# Shaping a minibinder against EspC

A tryptophan sits amid the leucines, alanines and scattered charges of a largely helical site on the excreted virulence factor EspC from Nocardioidaceae. A 91-residue minibinder meets this site with its first and third helices.

Target sequence: MNVEIVAPQVKTAANSIGTAADAVAGLDLEGPMGKVASALPGSTSAGAANGLKTEWKSDKDKWVKDARDHKTTTVTDADAIVEADTITAQQARYREAMIGRD

Starting binder: GFLKFIKKLEKRAKKLYRQAIRDVRNRNGDDPDDIDDKDGDPDDPDEDLKERLRDLANNTDDEDIKKDAKDILKAYIELSDQLSALFKFLQ

Structure prediction before any mutation:
């Protein structure tokens, strides 16, 4: 399997990661958790809700950032590999043209 | 990785709402033994939570407790709907 066939498959997988990151970023689970704390102030539930709300926001933001960074790096690497392969093919054509001169 | 992350959140969210049910029942003056003796393994934990929250909202004489139970039920439905949509999107 050559680099040109693998690169589009890699970029498709990277885009799917980005789509998942966008879906997670769009969740508002802090709101429903905060409503528990507002309904039951001073309760065990209010404490747990505030803790889970804080943990979720932190975990969500980190996961989304890591996923978006992974997508970007993967796409950049795939593009760089295709560009290097294109340069190699151009060098081969240039060498072939030079060889064909008598 | 991602699916495990979201399933862990779902489990913790359900645990939170089970605790909220206990806290509402305690405010309602329910018998502590009855509050703590709710540990069956329901076939559908999501529907069980919704049903229990509906029951709390409909079976109290205290209007403040009724309002709080309804607010918590609405909040759980909003959370549950978002997680369901996310799981369908990922499948």

Every structure and binding outcome here is computed, not measured. All mutations are in the binder.

## Y17->N and D23->R

What happens when helix 1 takes Y17->N and D23->R? The variant is predicted to bind much more weakly than the start. Originally, Y17 rests against target V36 and hydrogen-bonds to the backbone of target P32, while D23 hydrogen-bonds to target S45. Short asparagine and long, positive arginine may both fit poorly, but the variant cannot be placed reliably.

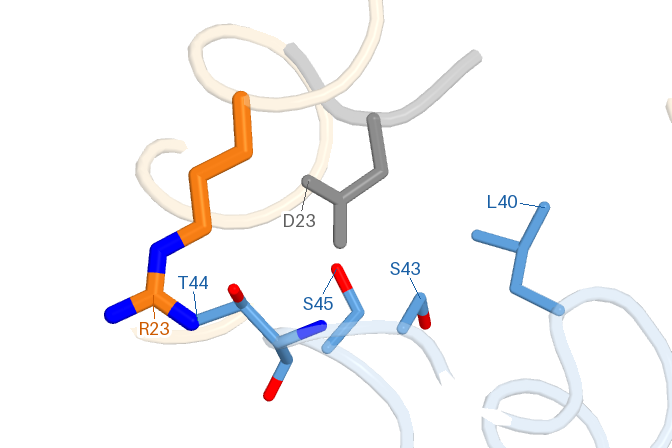
D23->R overlaid on the earlier pose near target L40, S43, T44 and S45, with the old side chain gray, the new orange and the target blue. In every panel, a dashed line is a polar contact in that particular model; only those that persist from model to model count as bonds in the text.

## E78->R and L79->V

How does helix 3 respond to E78->R and L79->V? Predicted affinity decreases sharply. E78 forms a salt bridge with target K35, and L79 covers target P32. No dependable pose emerges, though charge repulsion and valine's shorter reach are both plausible causes.

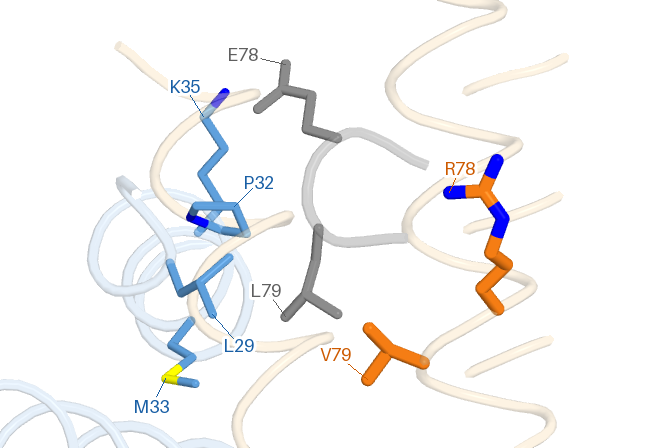
E78->R and L79->V overlaid on the earlier pose near target P32 and K35.

## R12->A and L86->F

Where do R12->A in helix 1 and L86->F in helix 3 leave the design? It ranks lower. A12 still touches target L52 but loses the salt bridge to target E55. F86 packs against target A23, V24 and L27, a patch leucine only grazes, yet this added contact brings no net gain.

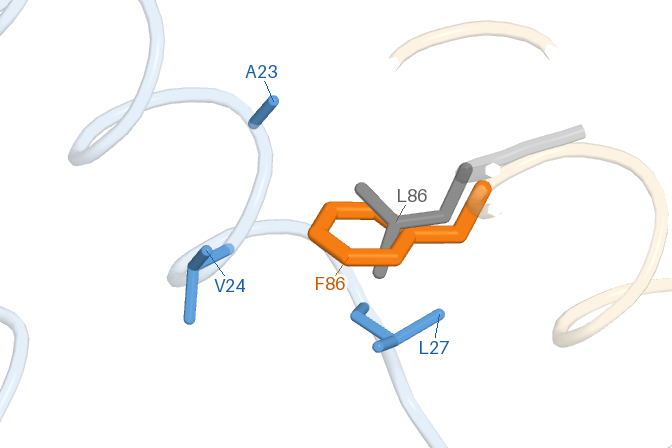
L86->F beside target A23, V24 and L27.

## L16->K and Y17->H

What follows from L16->K and Y17->H in helix 1? The pair is predicted to destabilize the complex greatly. L16 nestles among target S45, A48, A49 and L52, with Y17 against target V36. More polar side chains may disturb this packing, but the new pose is too uncertain to tell.

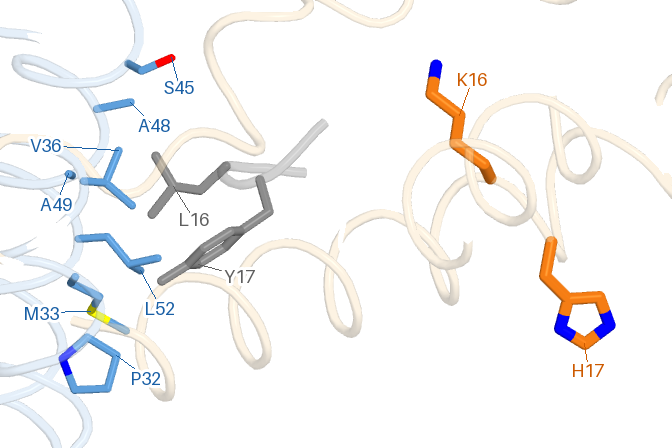
L16->K and Y17->H overlaid on the earlier pose near target V36, A49 and L52.

## L9->I and R12->Q

What do L9->I and R12->Q do in helix 1? The variant is predicted to bind more tightly and becomes the best design so far, carrying both mutations forward. I9 keeps leucine's contacts with target L29 and W56, the tryptophan amid the site. Q12 stays against target L52, trades the salt bridge with target E55 for a hydrogen bond, and adds packing and a hydrogen bond to W56. Binder F5 meanwhile leaves W56 and gains target V24, L27 and K60. Glutamine's amide, both donor and acceptor, may suit this spot, though neither mutation is tested alone.

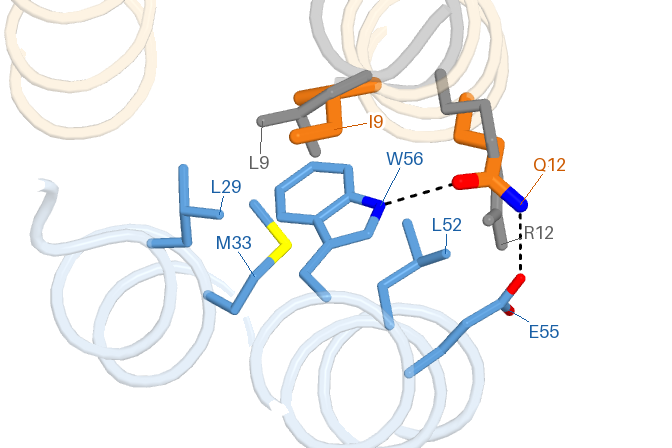
L9->I and R12->Q beside target L29, L52, E55 and W56.

## L16->Q and D23->S

How do L16->Q and D23->S compare with that design? Predicted affinity is far lower. Q16 retains most of leucine's neighbours and hydrogen-bonds to the backbone of target S45. S23 still bonds to S45 but loses aspartate's hold on its backbone and on target S43. A looser grip there may matter, as may the amide among nonpolar groups.

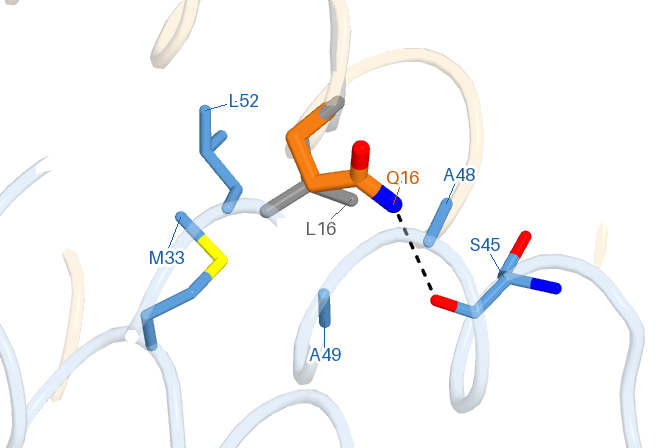
L16->Q beside target M33, S45, A49 and L52.

## T60->I and I72->V

What comes of T60->I in a loop and I72->V in helix 3? Predicted affinity increases, and both mutations join the best design so far. Position 60 makes no lasting target contact with either side chain. V72 keeps target L40 but gives up target A39, so the contacts do not explain the gain.

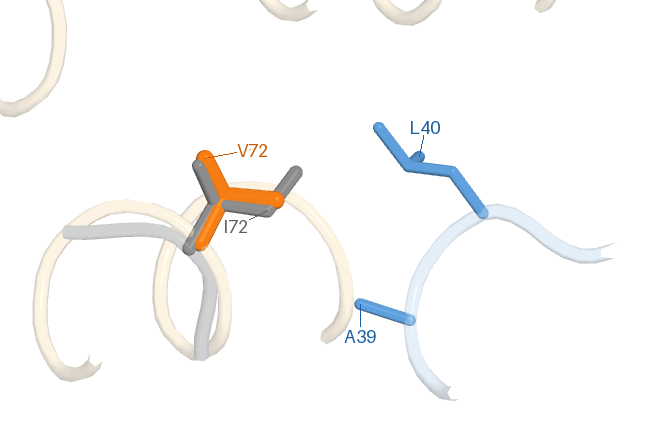
I72->V beside target A39 and L40.

## L16->Q and L79->K

What if L16->Q accompanies L79->K? The variant ranks far lower, with no trustworthy pose. In the best design so far, L16 lies against target M33, L52 and their neighbours, and L79 against target P32 and W56. Burying lysine's charge beside those rings could be costly, though Q16 may contribute.

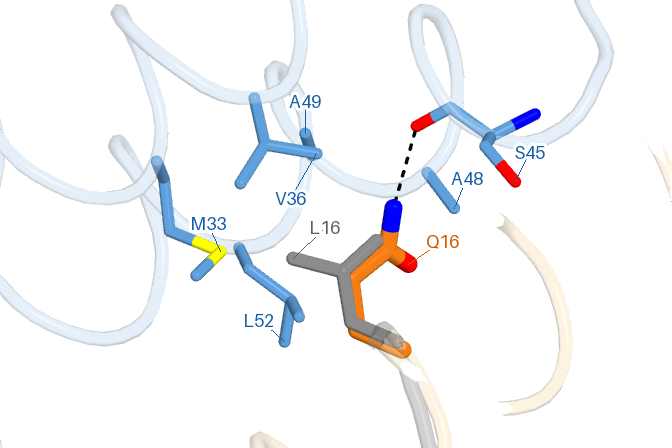
L16->Q near target M33, V36, A49 and L52.

## L16->E and A75->S

How does L16->E fare alongside A75->S in helix 3? Predicted affinity is about unchanged, and neither is kept. E16 preserves leucine's contacts, while S75 adds a hydrogen bond to the backbone of target P32 and contact with target K35. Serine may offset a cost, or glutamate may simply fit; either way, position 16 is not strictly limited to nonpolar residues.

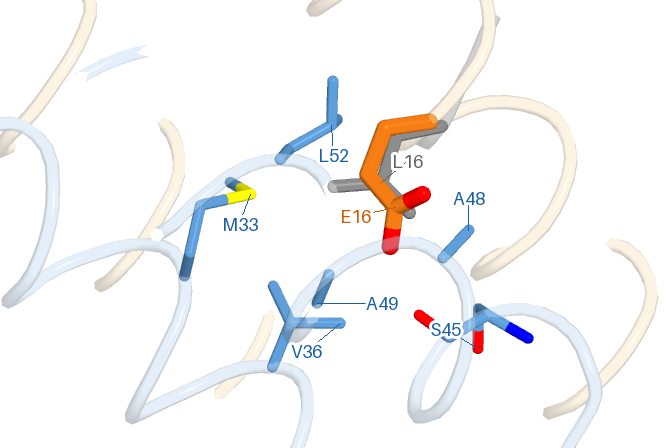
L16->E beside target M33, S45, A49 and L52.

## F5->L and V24->I

What is the effect of F5->L and V24->I in helix 1? The variant ranks about the same and is set aside. L5 retains target D59 and W63 but loses target V24, L27 and K60. I24 meets target L40 as valine does. The ring's wider reach appears dispensable here.

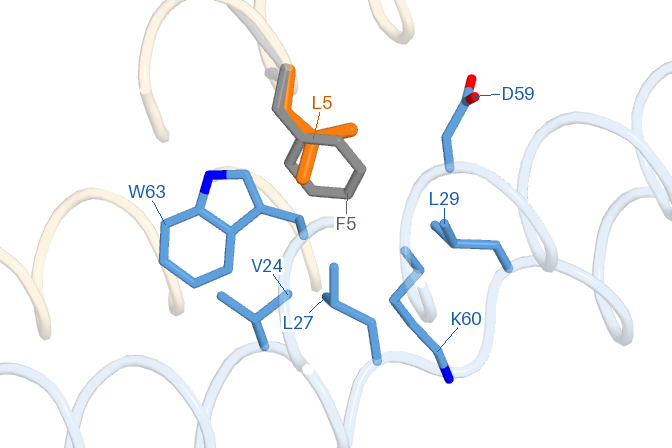
F5->L near target V24, L27, D59 and W63.

## Y17->F and L86->M

Do Y17->F and L86->M move the prediction? Predicted affinity holds roughly steady, so neither is adopted. F17 keeps target M33 and V36, suggesting that tyrosine's hydroxyl adds little. M86 keeps target L27 but loses target A23 and V24.

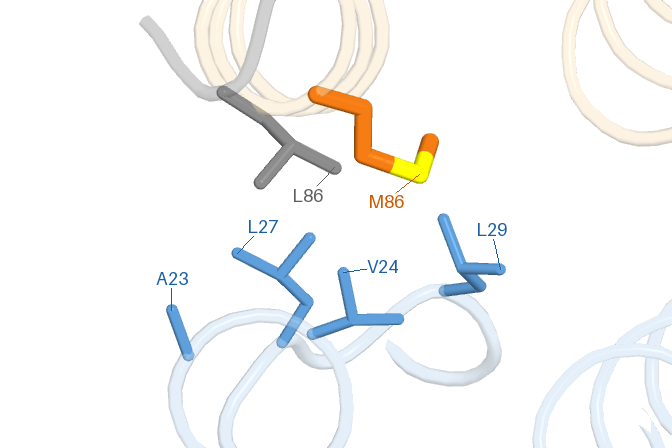
L86->M near target A23, V24 and L27.

## Y17->M and R27->V

What about Y17->M with R27->V, both in helix 1? The ranking hardly moves, and the best design so far stands. M17 loses target M33 and only brushes target V36, while V27 gives up arginine's glancing contact with target A39 and L40. An aromatic ring at 17 seems optional.

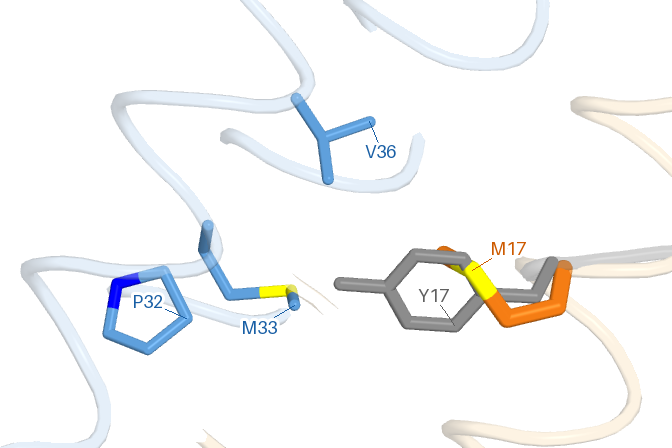
Y17->M near target P32, M33 and V36.

## Q19->S and L86->K

How does the design take Q19->S in helix 1 with L86->K? It is predicted to bind about as tightly, and neither is retained. S19 replaces packing against target T44 and S45 with hydrogen bonds to S45. K86 still meets target A23 and L27, perhaps through its hydrocarbon stem.

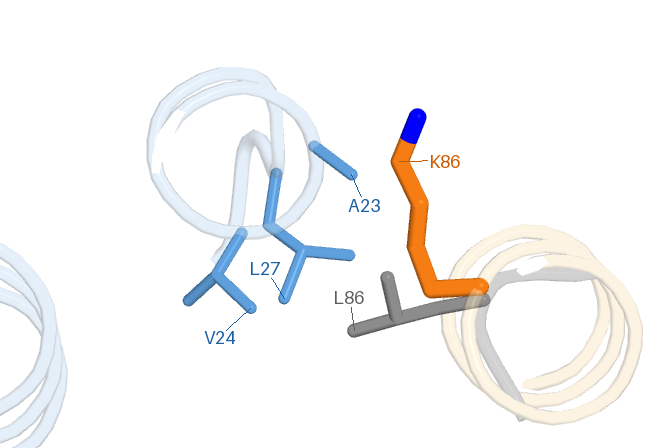
L86->K near target A23, V24 and L27.

## F5->M and V24->A

What results from F5->M and V24->A? The variant is predicted to bind far more weakly. M5 keeps only target D59 and W63, and A24 still touches target L40. The pose shifts, pulling binder F2 off target V24 and binder L86 off target A23. Trimming both ends of helix 1 may unsettle its seating.

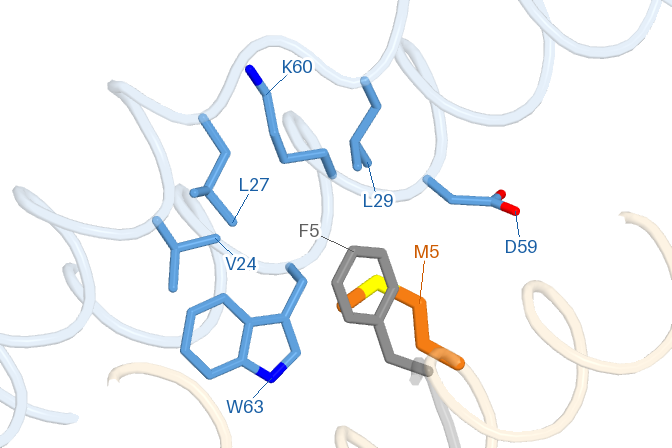
F5->M near target V24, L27, D59 and W63.

## F5->Y and D68->F

Where does F5->Y land when paired with D68->F in helix 3? Predicted affinity decreases. Y5 loses target L27 but keeps the ring's other neighbours, and position 68 switches from target A39 to L40. The added hydroxyl or the bulk at 68 could be responsible; the contacts leave it open.

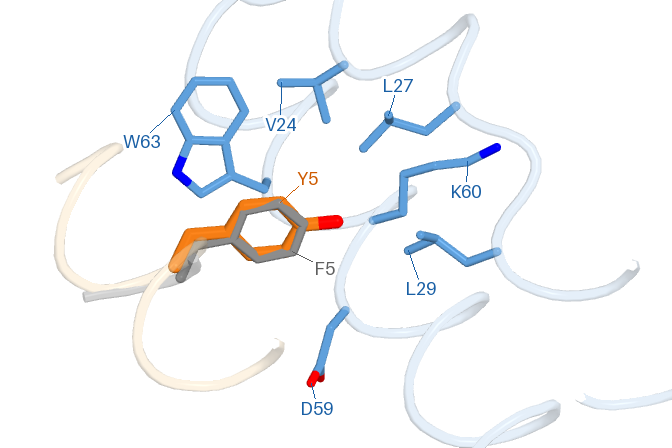
F5->Y near target V24, D59, K60 and W63.

## F5->M and E78->D

What if F5->M comes with E78->D? The variant ranks about level and is not carried forward. M5 touches only target W63, and the shorter D78 loses the salt bridge to target K35, meeting target P32 instead. That bridge appears expendable, and the earlier loss with methionine probably involves V24->A or the combination.

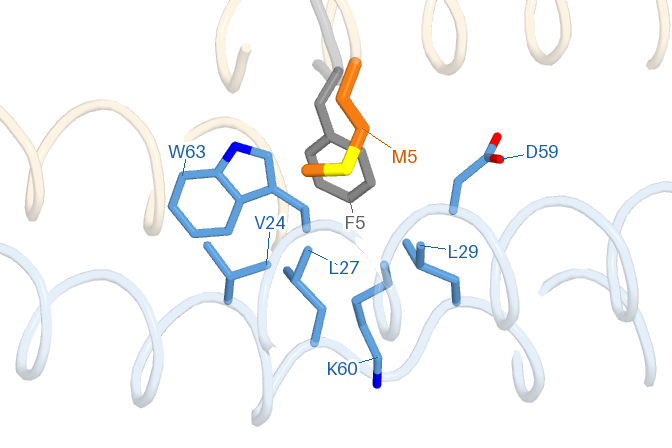
F5->M near target L27, K60 and W63.

## F5->E and Q12->I

How do F5->E and Q12->I play out? They are predicted to destabilize the complex severely. E5 gives up the ring's packing and puts a negative charge near target D59, which loses its salt bridge with binder K8. I12 keeps target L52 but cannot hydrogen-bond to target E55 or W56. Both changes plausibly hurt.

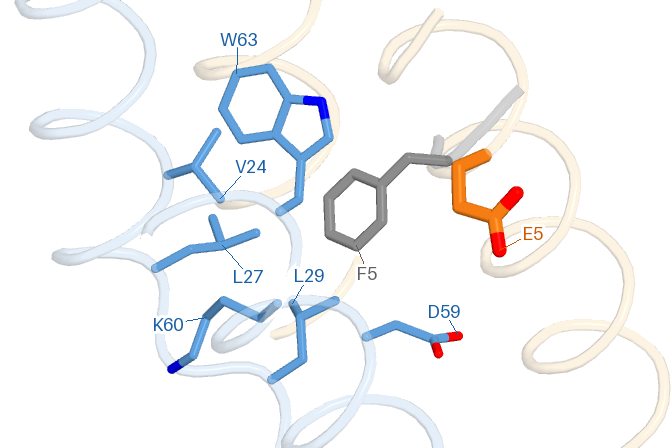
F5->E near target D59, K60 and W63.

## F5->L and Y17->F

What does combining F5->L with Y17->F yield? Predicted affinity is much the same, so neither is taken up. L5 again keeps just target D59 and W63, and F17 preserves tyrosine's contacts with target M33 and V36. Both nonpolar replacements seem adequate.

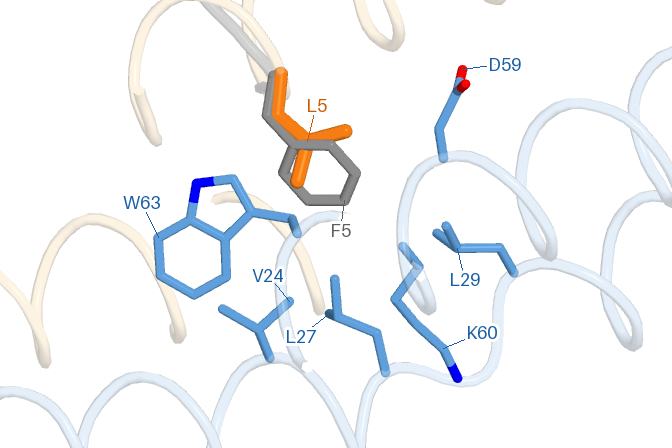
F5->L near target L27, D59 and W63.

## L16->Y and Q82->R

How does L16->Y do with Q82->R in helix 3? The variant ranks much lower. Y16 gains target V36 and a hydrogen bond to the backbone of target S45, and R82 adds a salt bridge to target D28. However, binder Y17, L86 and L90 lose target M33, A23 and A20, respectively. The larger side chains may gain their contacts at the expense of the overall fit.

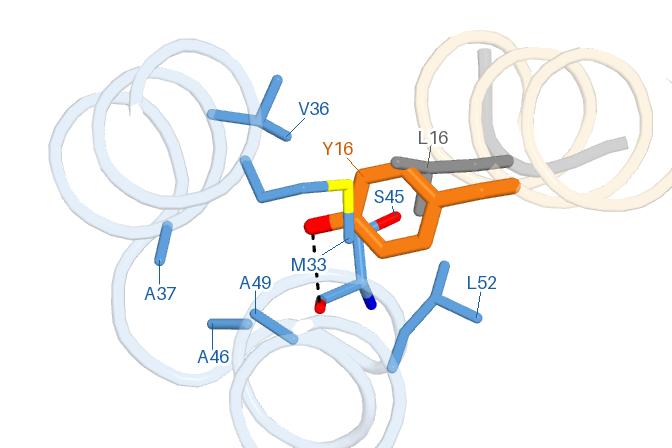
L16->Y beside target M33, V36, S45 and L52.

## The resulting design

The overall best carries L9->I, R12->Q, T60->I and I72->V. It ranks far higher than the start, and its interface is predicted with confidence.

Final binder: GFLKFIKKIEKQAKKLYRQAIRDVRNRNGDDPDDIDDKDGDPDDPDEDLKERLRDLANNIDDEDIKKDAKDVLKAYIELSDQLSALFKFLQ

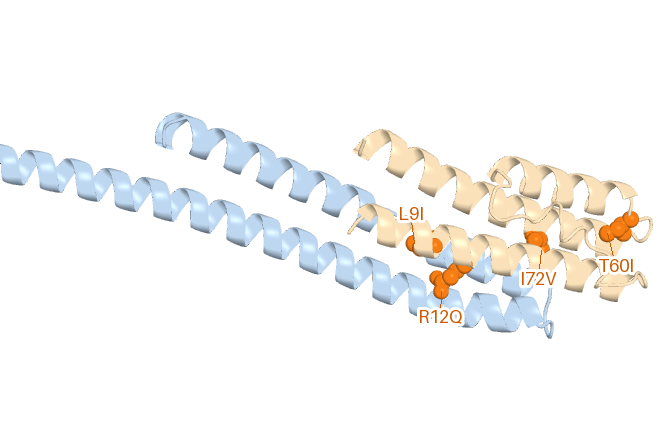
The final complex, with the target pale blue, the binder pale orange and the side chains that differ from the start as orange spheres.

## What EspC wants from a binder

Because the mutations come in pairs, preferences at single positions are inferences. Around target W56, the predictions favor nonpolar binder residues I9 and L79, with Q12 hydrogen-bonding to target E55 and W56. They also favor binder D23 against target S45, and valines at binder positions 24 and 72 against target L40, with isoleucine tolerated at 24.

Binder position 5 suits phenylalanine or leucine beside target W63. Leucine is the safest choice at 16, although glutamate passes alongside S75. Positions 17 and 86 are more forgiving: 17 accepts phenylalanine or methionine, and 86 methionine or lysine.

The predictions argue against an acid near target D59, and suggest caution with positive charges at binder positions 23, 78 and 79, with glutamine, lysine or tyrosine at 16, and with shrinking 5 and 24 together. Extra contacts from bulkier side chains do not ensure higher predicted affinity.